User: I have a nanobody designed against 2-C-methyl-D-erythritol 2,4-cyclodiphosphate synthase. How does it sit on the target?

Target: MFRVGQGYDVHQLVAGRPLILGGVLIPHDKGLLGHSDADALLHAITDALLGAAALGDIGRHFPDTAAEFKGADSRALLREAVKRVRAAGWRPVNVDSTLIAQQPKLASHIDAMRANVAADLGLELDAVNVKGKTNEKLGYLGRCEAIEAQAVCLLAPA

Starting nanobody: DVQLVESGGGLVQAGGSLRLSCAASGFTISDYAMYWGRQAPGKGREWVSGISARSGTTYYADSVKGRFTISRDNAKNTLYLQMNNLKPEDTALYYCARPLDDPDLLAYWGQGTQVTVSS

Modelled complex:
Amino acid sequence: MFRVGQGYDVHQLVAGRPLILGGVLIPHDKGLLGHSDADALLHAITDALLGAAALGDIGRHFPDTAAEFKGADSRALLREAVKRVRAAGWRPVNVDSTLIAQQPKLASHIDAMRANVAADLGLELDAVNVKGKTNEKLGYLGRCEAIEAQAVCLLAPA
Amino acid sequence: DVQLVESGGGLVQAGGSLRLSCAASGFTISDYAMYWGRQAPGKGREWVSGISARSGTTYYADSVKGRFTISRDNAKNTLYLQMNNLKPEDTALYYCARPLDDPDLLAYWGQGTQVTVSS
Repeated sequence: MFRVGQGYDVHQLVAGRPLILGGVLIPHDKGLLGHSDADALLHAITDALLGAAALGDIGRHFPDTAAEFKGADSRALLREAVKRVRAAGWRPVNVDSTLIAQQPKLASHIDAMRANVAADLGLELDAVNVKGKTNEKLGYLGRCEAIEAQAVCLLAPA
Repeated sequence: DVQLVESGGGLVQAGGSLRLSCAASGFTISDYAMYWGRQAPGKGREWVSGISARSGTTYYADSVKGRFTISRDNAKNTLYLQMNNLKPEDTALYYCARPLDDPDLLAYWGQGTQVTVSS
């Protein structure tokens, strides 16, 4: 029996912030708004894993006020989510994802993102996919006001 | 009250070094992501370096990678930026920040400390 989960996240692009996606720091003059690394891709993947296990969402599990996860980076949160999914009797099988960013170009960073996600989930590289897209210059994504991430994952019984 | 007070700036010759300090009060510095930014005259804010909470994963802008090192001393509740091999383009007002999820405030930050690098 397999379980499917879906995740979504969006963060505003602002000056004076680092741009971190999939655990990779990307050169750019703007970064994502948040109280930590604001990694939209890892948040979407975390959300997908929790959703597939019917454990709720990232905000339920990792509120900013929780002492043990206060200020933890998004890779640490992802690894903790995997632990909770496994404790519930599930294991990750694969992840497919999409990053929507008009700028900067993401192609040269994709393989590093895949490597980080694969390591955190305990998967081989060929079970992790990350697709970069623009929004065709349409809307707030096309105006470089934000970056969006979507993720889908499959779980199997542990 | 959250306060951040930067120090250690000054005038330095190209190739020289400075260490900036950011004393934090009103919160425990290790509980939050922290970063250094800078603003040169007539330019926008530029993110320079960051350190994550807990594990202390460090990040650097390409323009400073290999030359600058961010660190913190939890016992002193202080963030540091060691700046080596300084260049004239590093001239800026340097500030530390605790980022917020608030598009208007963006962060708690201090008044900054001036770094001027002469040729």

Model: It rests mainly on loops. With each chain numbered sequentially, the binder's Y35, W47, L100 and L106 gather around target R17, while binder Y59 lies against target I20. CDR3 also covers target L33 to H35, and CDR1 and CDR2 reach target E68, K70 and G71. All structures and outcomes here are computed predictions, with nothing measured by experiment.

User: What does L106P do in CDR3?

Model: This variant comes out behind in the prediction, so the starting design remains the running best. The leucine touches target V14, and its backbone hydrogen-bonds to target R17. Proline restricts the backbone and lacks an amide hydrogen, which might disturb that arrangement, but the variant's pose is too uncertain to tell.

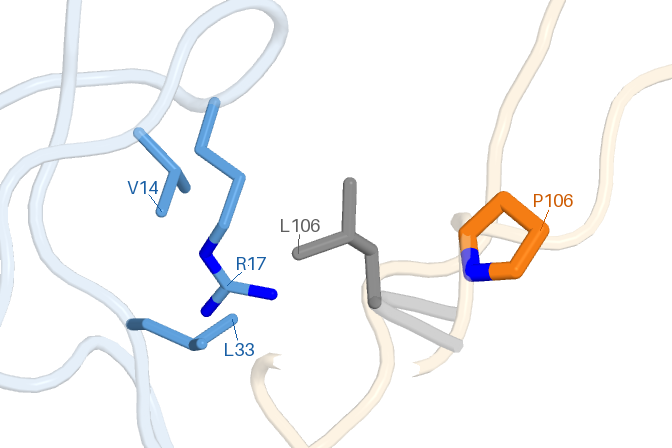
L106P near target V14, R17 and L33, with the old side chain gray, the new one orange and target residues blue. Each close-up shows one of several predicted models, with close polar atoms joined by dashes; the text follows the consensus of the predictions, so the two can differ.

User: And Y59N in CDR2?

Model: It is expected to be a weaker binder and is dropped. The tyrosine rests on target I20, which a small, polar asparagine may cover less well in this pose. The variant cannot be placed reliably, so its contacts are unknown.

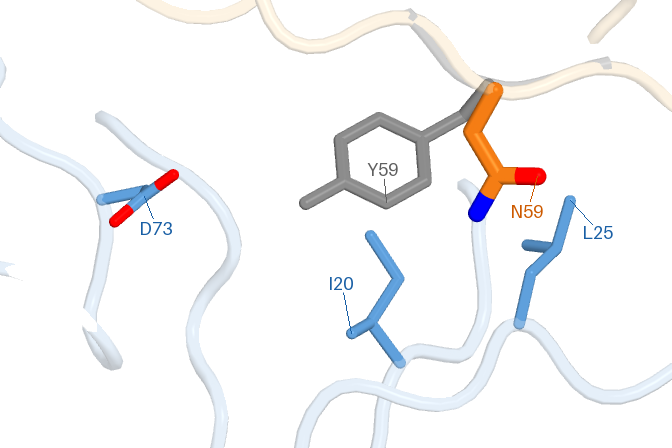
Y59N laid onto the earlier design's pose, with target I20, L25 and D73.

User: What about Y59F?

Model: It also falls behind the starting design in the prediction, so tyrosine stays. Phenylalanine keeps the ring and loses only the hydroxyl. The original contact with target I20 does not explain why that matters, and there is no dependable new pose to compare.

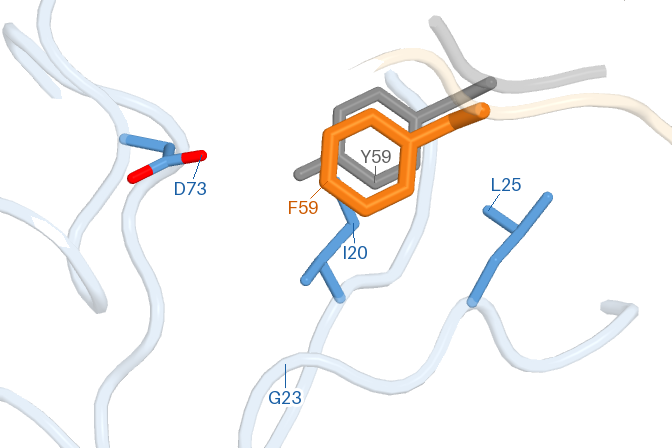
Y59F beside target I20, G23, L25 and D73.

User: How does A33M in CDR1 fare?

Model: It comes out ahead in the prediction and becomes the running best. Alanine only grazes target H35 and S36, whereas methionine settles against target S36 and D37. The longer, flexible side chain probably fills space that a methyl group leaves open.

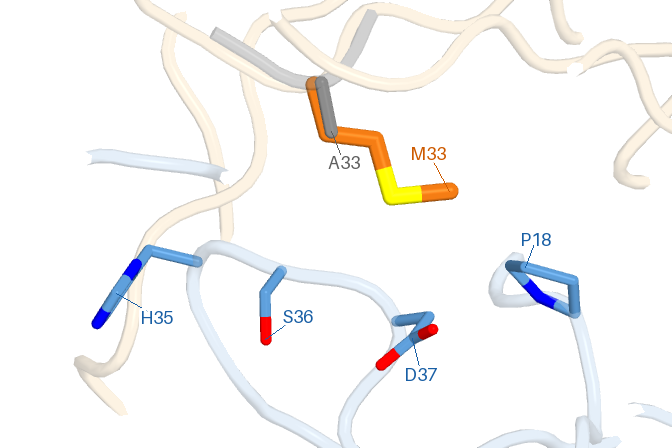
A33M among target P18, H35, S36 and D37.

User: What happens with L106P on top of A33M?

Model: This variant is expected to be a much stronger binder and is carried forward. Position 106 gives up its contacts with target V14 and R17, and the pose shifts. Binder Y35 now meets target P18, binder W47 hydrogen-bonds to the target R17 backbone, and binder T57 reaches target D73. In exchange, binder Y32 leaves target K70, and Y35 loses its hydrogen bond to target R17.

The proline has no consistent partner here, so the gain seems to come from reseating the nanobody. The same substitution has opposite effects with and without binder M33.

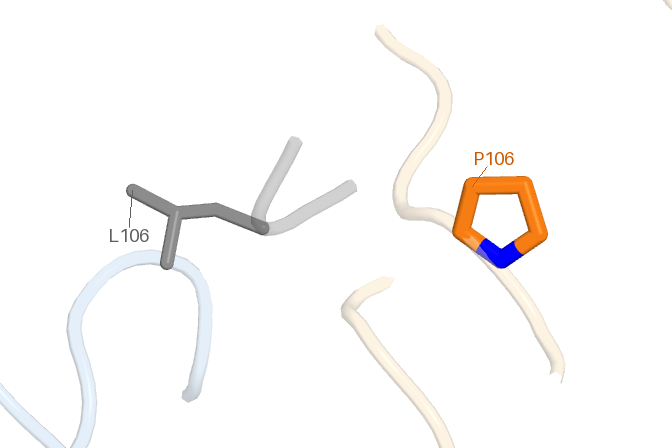
L106P, with the old binder laid onto the new pose.

User: And P99L in CDR3?

Model: It moves ahead in the prediction, making A33M/P99L/L106P the running best. Both residues lie against target R17 and P18, but leucine may fit them better or let the loop relax. Binder A53 gains a backbone hydrogen bond with target G71, and binder W47 and D101 pick up target G16 and G34, respectively. Binder L100 stops leaning on target R17 and L33.

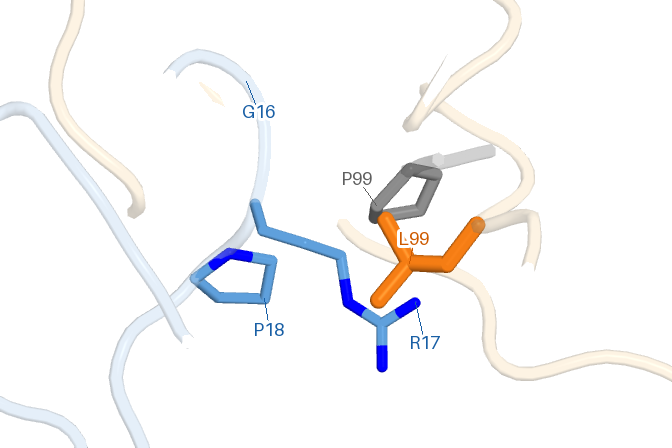
P99L next to target G16, R17 and P18.

User: What does Y59K do?

Model: It comes out about level in the prediction and is not kept. By now the tyrosine covers target I20, G23 and L25 and hydrogen-bonds to target D37. Lysine retains the I20 contact and forms a salt bridge with target D73, which plausibly offsets the losses.

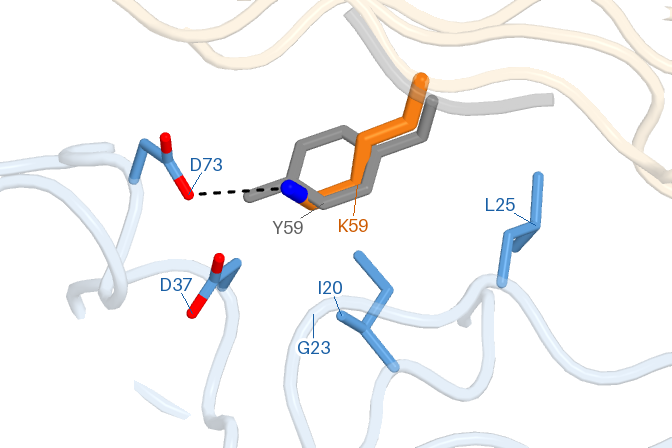
Y59K with target I20, G23, L25, D37 and D73.

User: How about D31E in CDR1?

Model: Predicted binding is about the same, so the running best stands. Either acidic side chain merely brushes target K70. Binder Y32 regains contact with that lysine, without evident benefit.

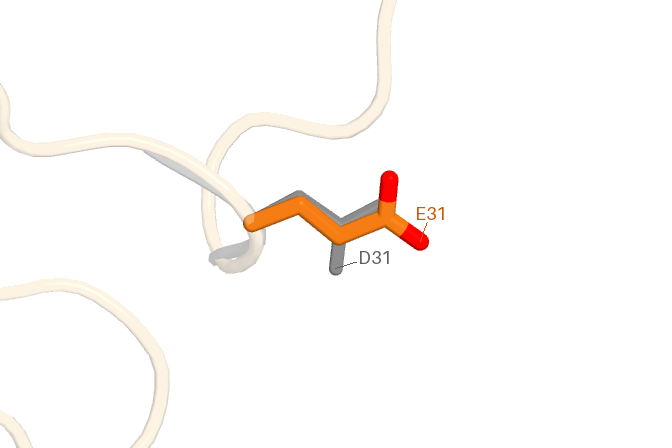
Close-up of D31E on the binder.

User: And the charge reversal R54E in CDR2?

Model: The variant is expected to be a weaker binder, so arginine stays. Arginine hydrogen-bonds to the backbone of target A67 and K70, while glutamate finds no lasting partner, probably because its side chain cannot donate to backbone carbonyls. Binder S52 gains a hydrogen bond to target D73, but the losses elsewhere include the bond from binder W47 to target R17.

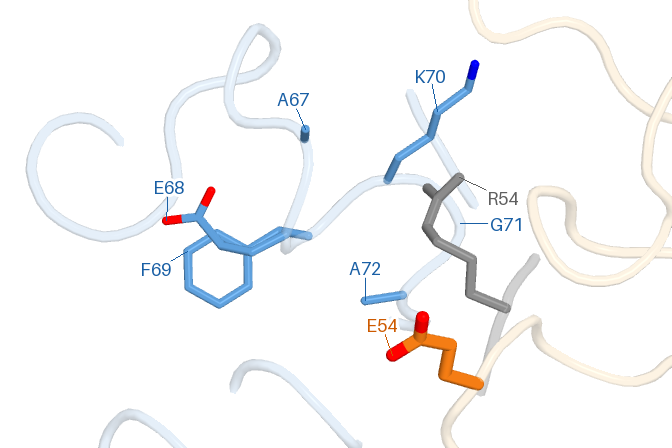
R54E alongside target residues A67 through A72.

User: What is the effect of L99M?

Model: It comes out behind in the prediction, and leucine is retained. Methionine touches the same target residues, R17 and P18, but the surroundings rearrange. Binder W47 gains target L25 while losing target G16 and its hydrogen bond to the R17 backbone. Leucine's branched shape may support this patch better.

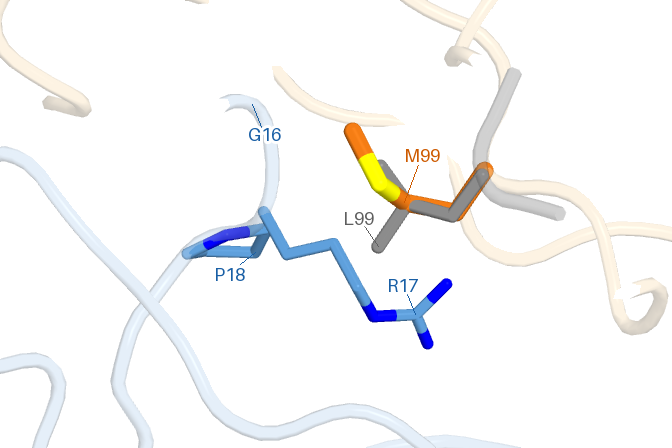
L99M beside target G16, R17 and P18.

User: What about D31T?

Model: The prediction is essentially unchanged, and aspartate stays. A marginal contact with target K70 gives way to no regular contact, suggesting that this charge contributes little.

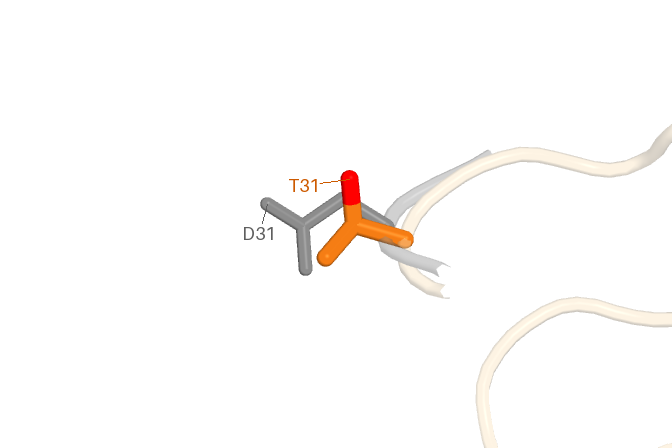
Close-up of D31T on the binder.

User: How does A53G/L100T/D102K do, across CDR2 and CDR3?

Model: It is expected to be a stronger binder and becomes the running best. Glycine keeps the backbone hydrogen bond with target G71, though alanine's packing there is lost. Threonine preserves the backbone bond to target R17, and position 102 still only skims target L33.

Elsewhere, binder D31, M33 and W47 gain contacts with target K70, D73 and L25, respectively, while a few others lapse, including the bond from binder R54 to target K70. The benefit may be indirect, and no single substitution can take the credit.

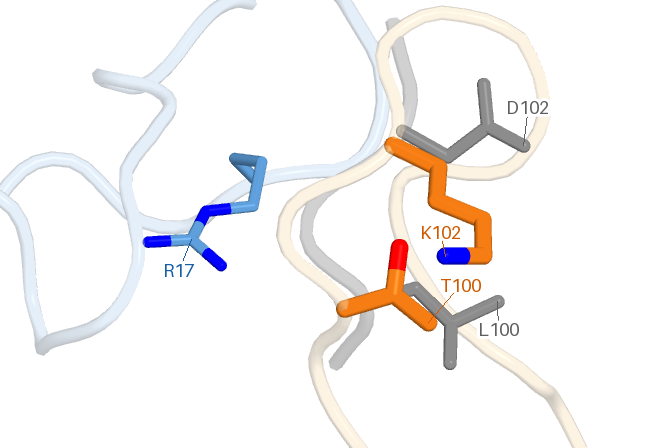
L100T and D102K, with target R17.

User: What does Y59N do in this background?

Model: It finishes roughly even in the prediction and is not adopted. Asparagine hardly reaches target I20 and L25, giving up tyrosine's broad coverage and its hydrogen bond to target D37. New contacts may compensate: binder W47 with target G16, binder D101 with target G34, and a backbone bond between binder R54 and target K70. This design seems less dependent on the tyrosine than the starting one.

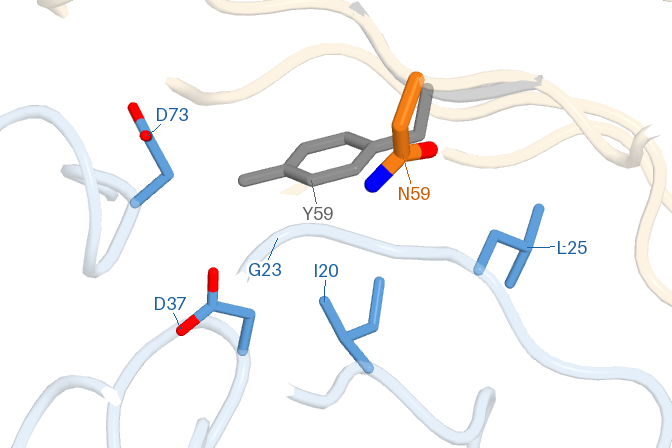
Y59N among target I20, G23, L25, D37 and D73.

User: And Y35I/Y59L/P103L, with a substitution in each CDR?

Model: It comes out far behind in the prediction and is discarded. Binder Y35 lies against target P18 and I20, whereas the shorter isoleucine only grazes target G16 and P18. Binder L59 touches target P18, I20 and L25 but cannot hydrogen-bond to target D37. Binder L103 adds target V14 to the existing contact with target L33.

The pose shifts, and although binder R54 gains hydrogen bonds, those from binder W47 to target R17 and binder S52 to target D73 disappear. Losing the ring at position 35 is a plausible cause, but no variant isolates it.

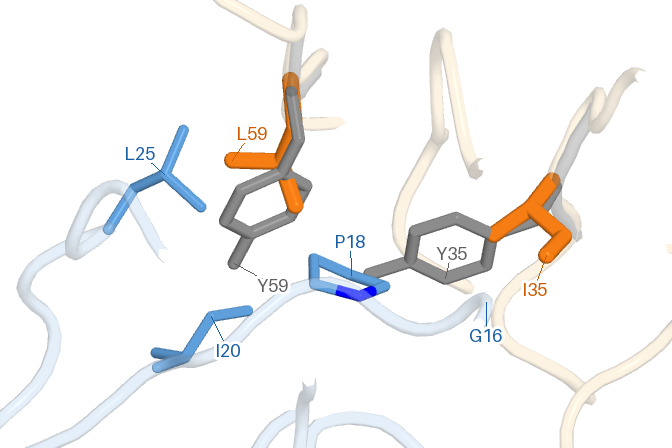
Y59L and Y35I near target G16, P18, I20 and L25, with the old binder laid onto the new pose.

User: What about G53A/L99I/T100L?

Model: This is expected to be a weaker binder, so the running best holds. Alanine touches target G71 but loses the backbone hydrogen bond. Isoleucine still meets target R17 and P18, and position 100 keeps its backbone bond to R17. Target D73 loses contacts from binder M33 and S52. These losses may explain the drop, though the substitutions cannot be separated, and alanine does make the G71 bond in an earlier design.

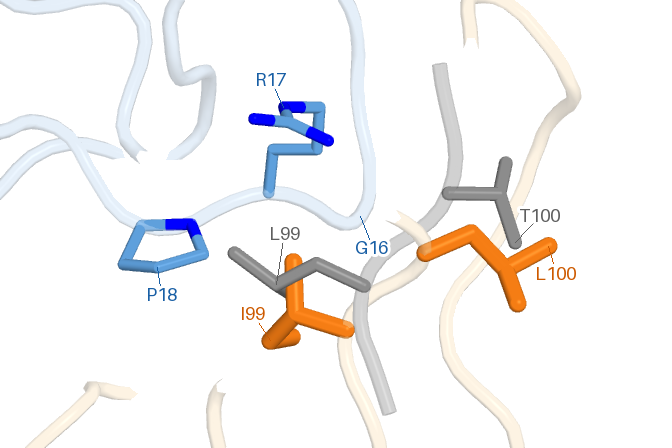
L99I and T100L beside target G16, R17 and P18.

User: How does Y59M compare?

Model: It is predicted to bind about equally well, and tyrosine is retained. Of the tyrosine's partners, methionine keeps only target I20. A new backbone hydrogen bond between binder R54 and target K70 may help make up the difference.

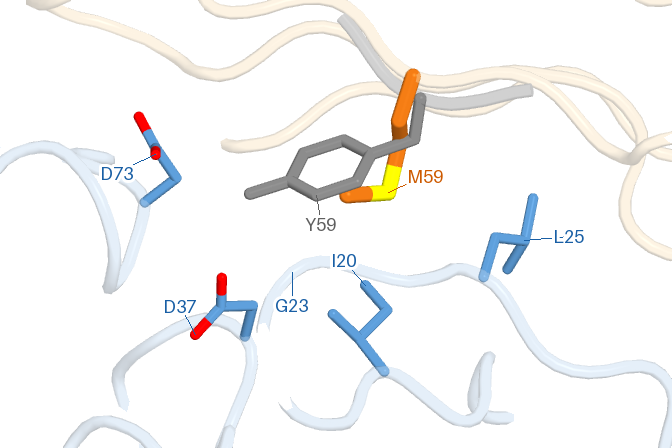
Y59M with target I20, G23, L25, D37 and D73.

User: And D31Y/Y59I/D101Y?

Model: It comes out about level in the prediction, leaving the running best unchanged. Binder Y31 touches target K70 as aspartate does. Binder I59 lies against the hydrophobic target residues I20, V24 and L25, without the bond to target D37. In CDR3, Y101 stays against target H35 but loses the hydrogen bond to it. The exchanges may each be minor, or they may cancel.

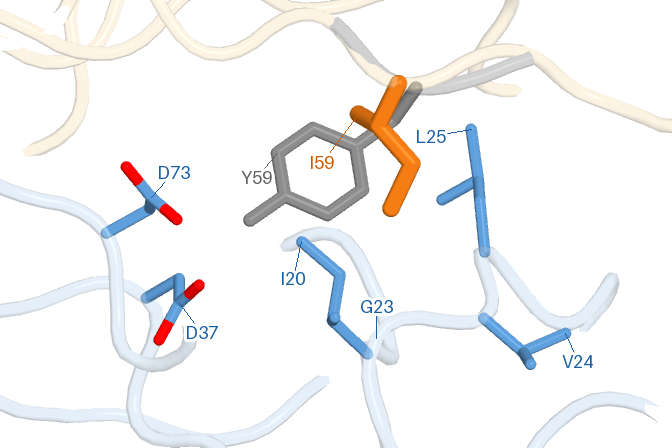
Y59I near target I20, G23, V24, L25, D37 and D73.

User: Which design is best overall?

Model: The one carrying A33M/A53G/P99L/L100T/D102K/L106P. It is expected to be a much stronger binder than the start, and its interface is predicted with confidence.

Final nanobody: DVQLVESGGGLVQAGGSLRLSCAASGFTISDYMMYWGRQAPGKGREWVSGISGRSGTTYYADSVKGRFTISRDNAKNTLYLQMNNLKPEDTALYYCARLTDKPDLPAYWGQGTQVTVSS

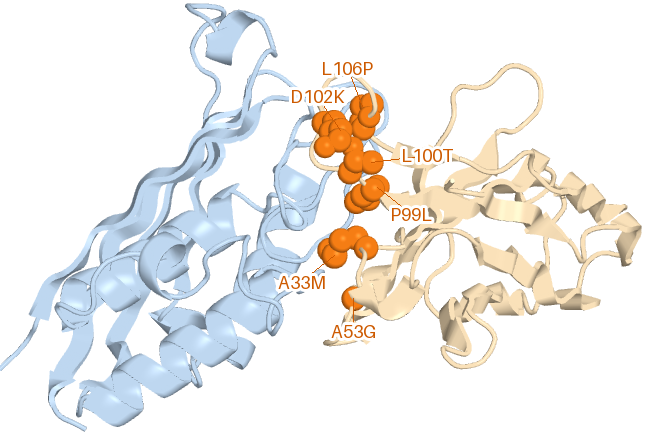
The whole final complex, with the target pale blue, the binder pale orange and side chains that differ from the start as orange spheres.

User: What does this target want from a binder?

Model: The predictions favor aromatic and hydrophobic cover for the target loop around R17 and P18, supplied by binder Y35, W47 and L99. Leucine at 99 does better than proline or methionine. Binder M33 reaches target D37 and D73, and only with that methionine does P106 help, resting in the final model against target V14, G16 and R17.

Hydrogen bonds complete the modelled interface. The small polar binder residues S52, S55 and T57 engage target D73, and binder D101 engages target H35. The backbones of binder G53 and T100, introduced together with K102, bond to target G71 and R17. Binder position 31 is tolerant, as is position 59 in the later designs, despite tyrosine's broad contacts.

The predictions argue against glutamate at binder position 54, replacing Y59 in the starting design, and the combinations Y35I/Y59L/P103L and G53A/L99I/T100L. They also favor preserving the hydrogen bond from binder W47 to the target R17 backbone, which several of the trailing variants lose.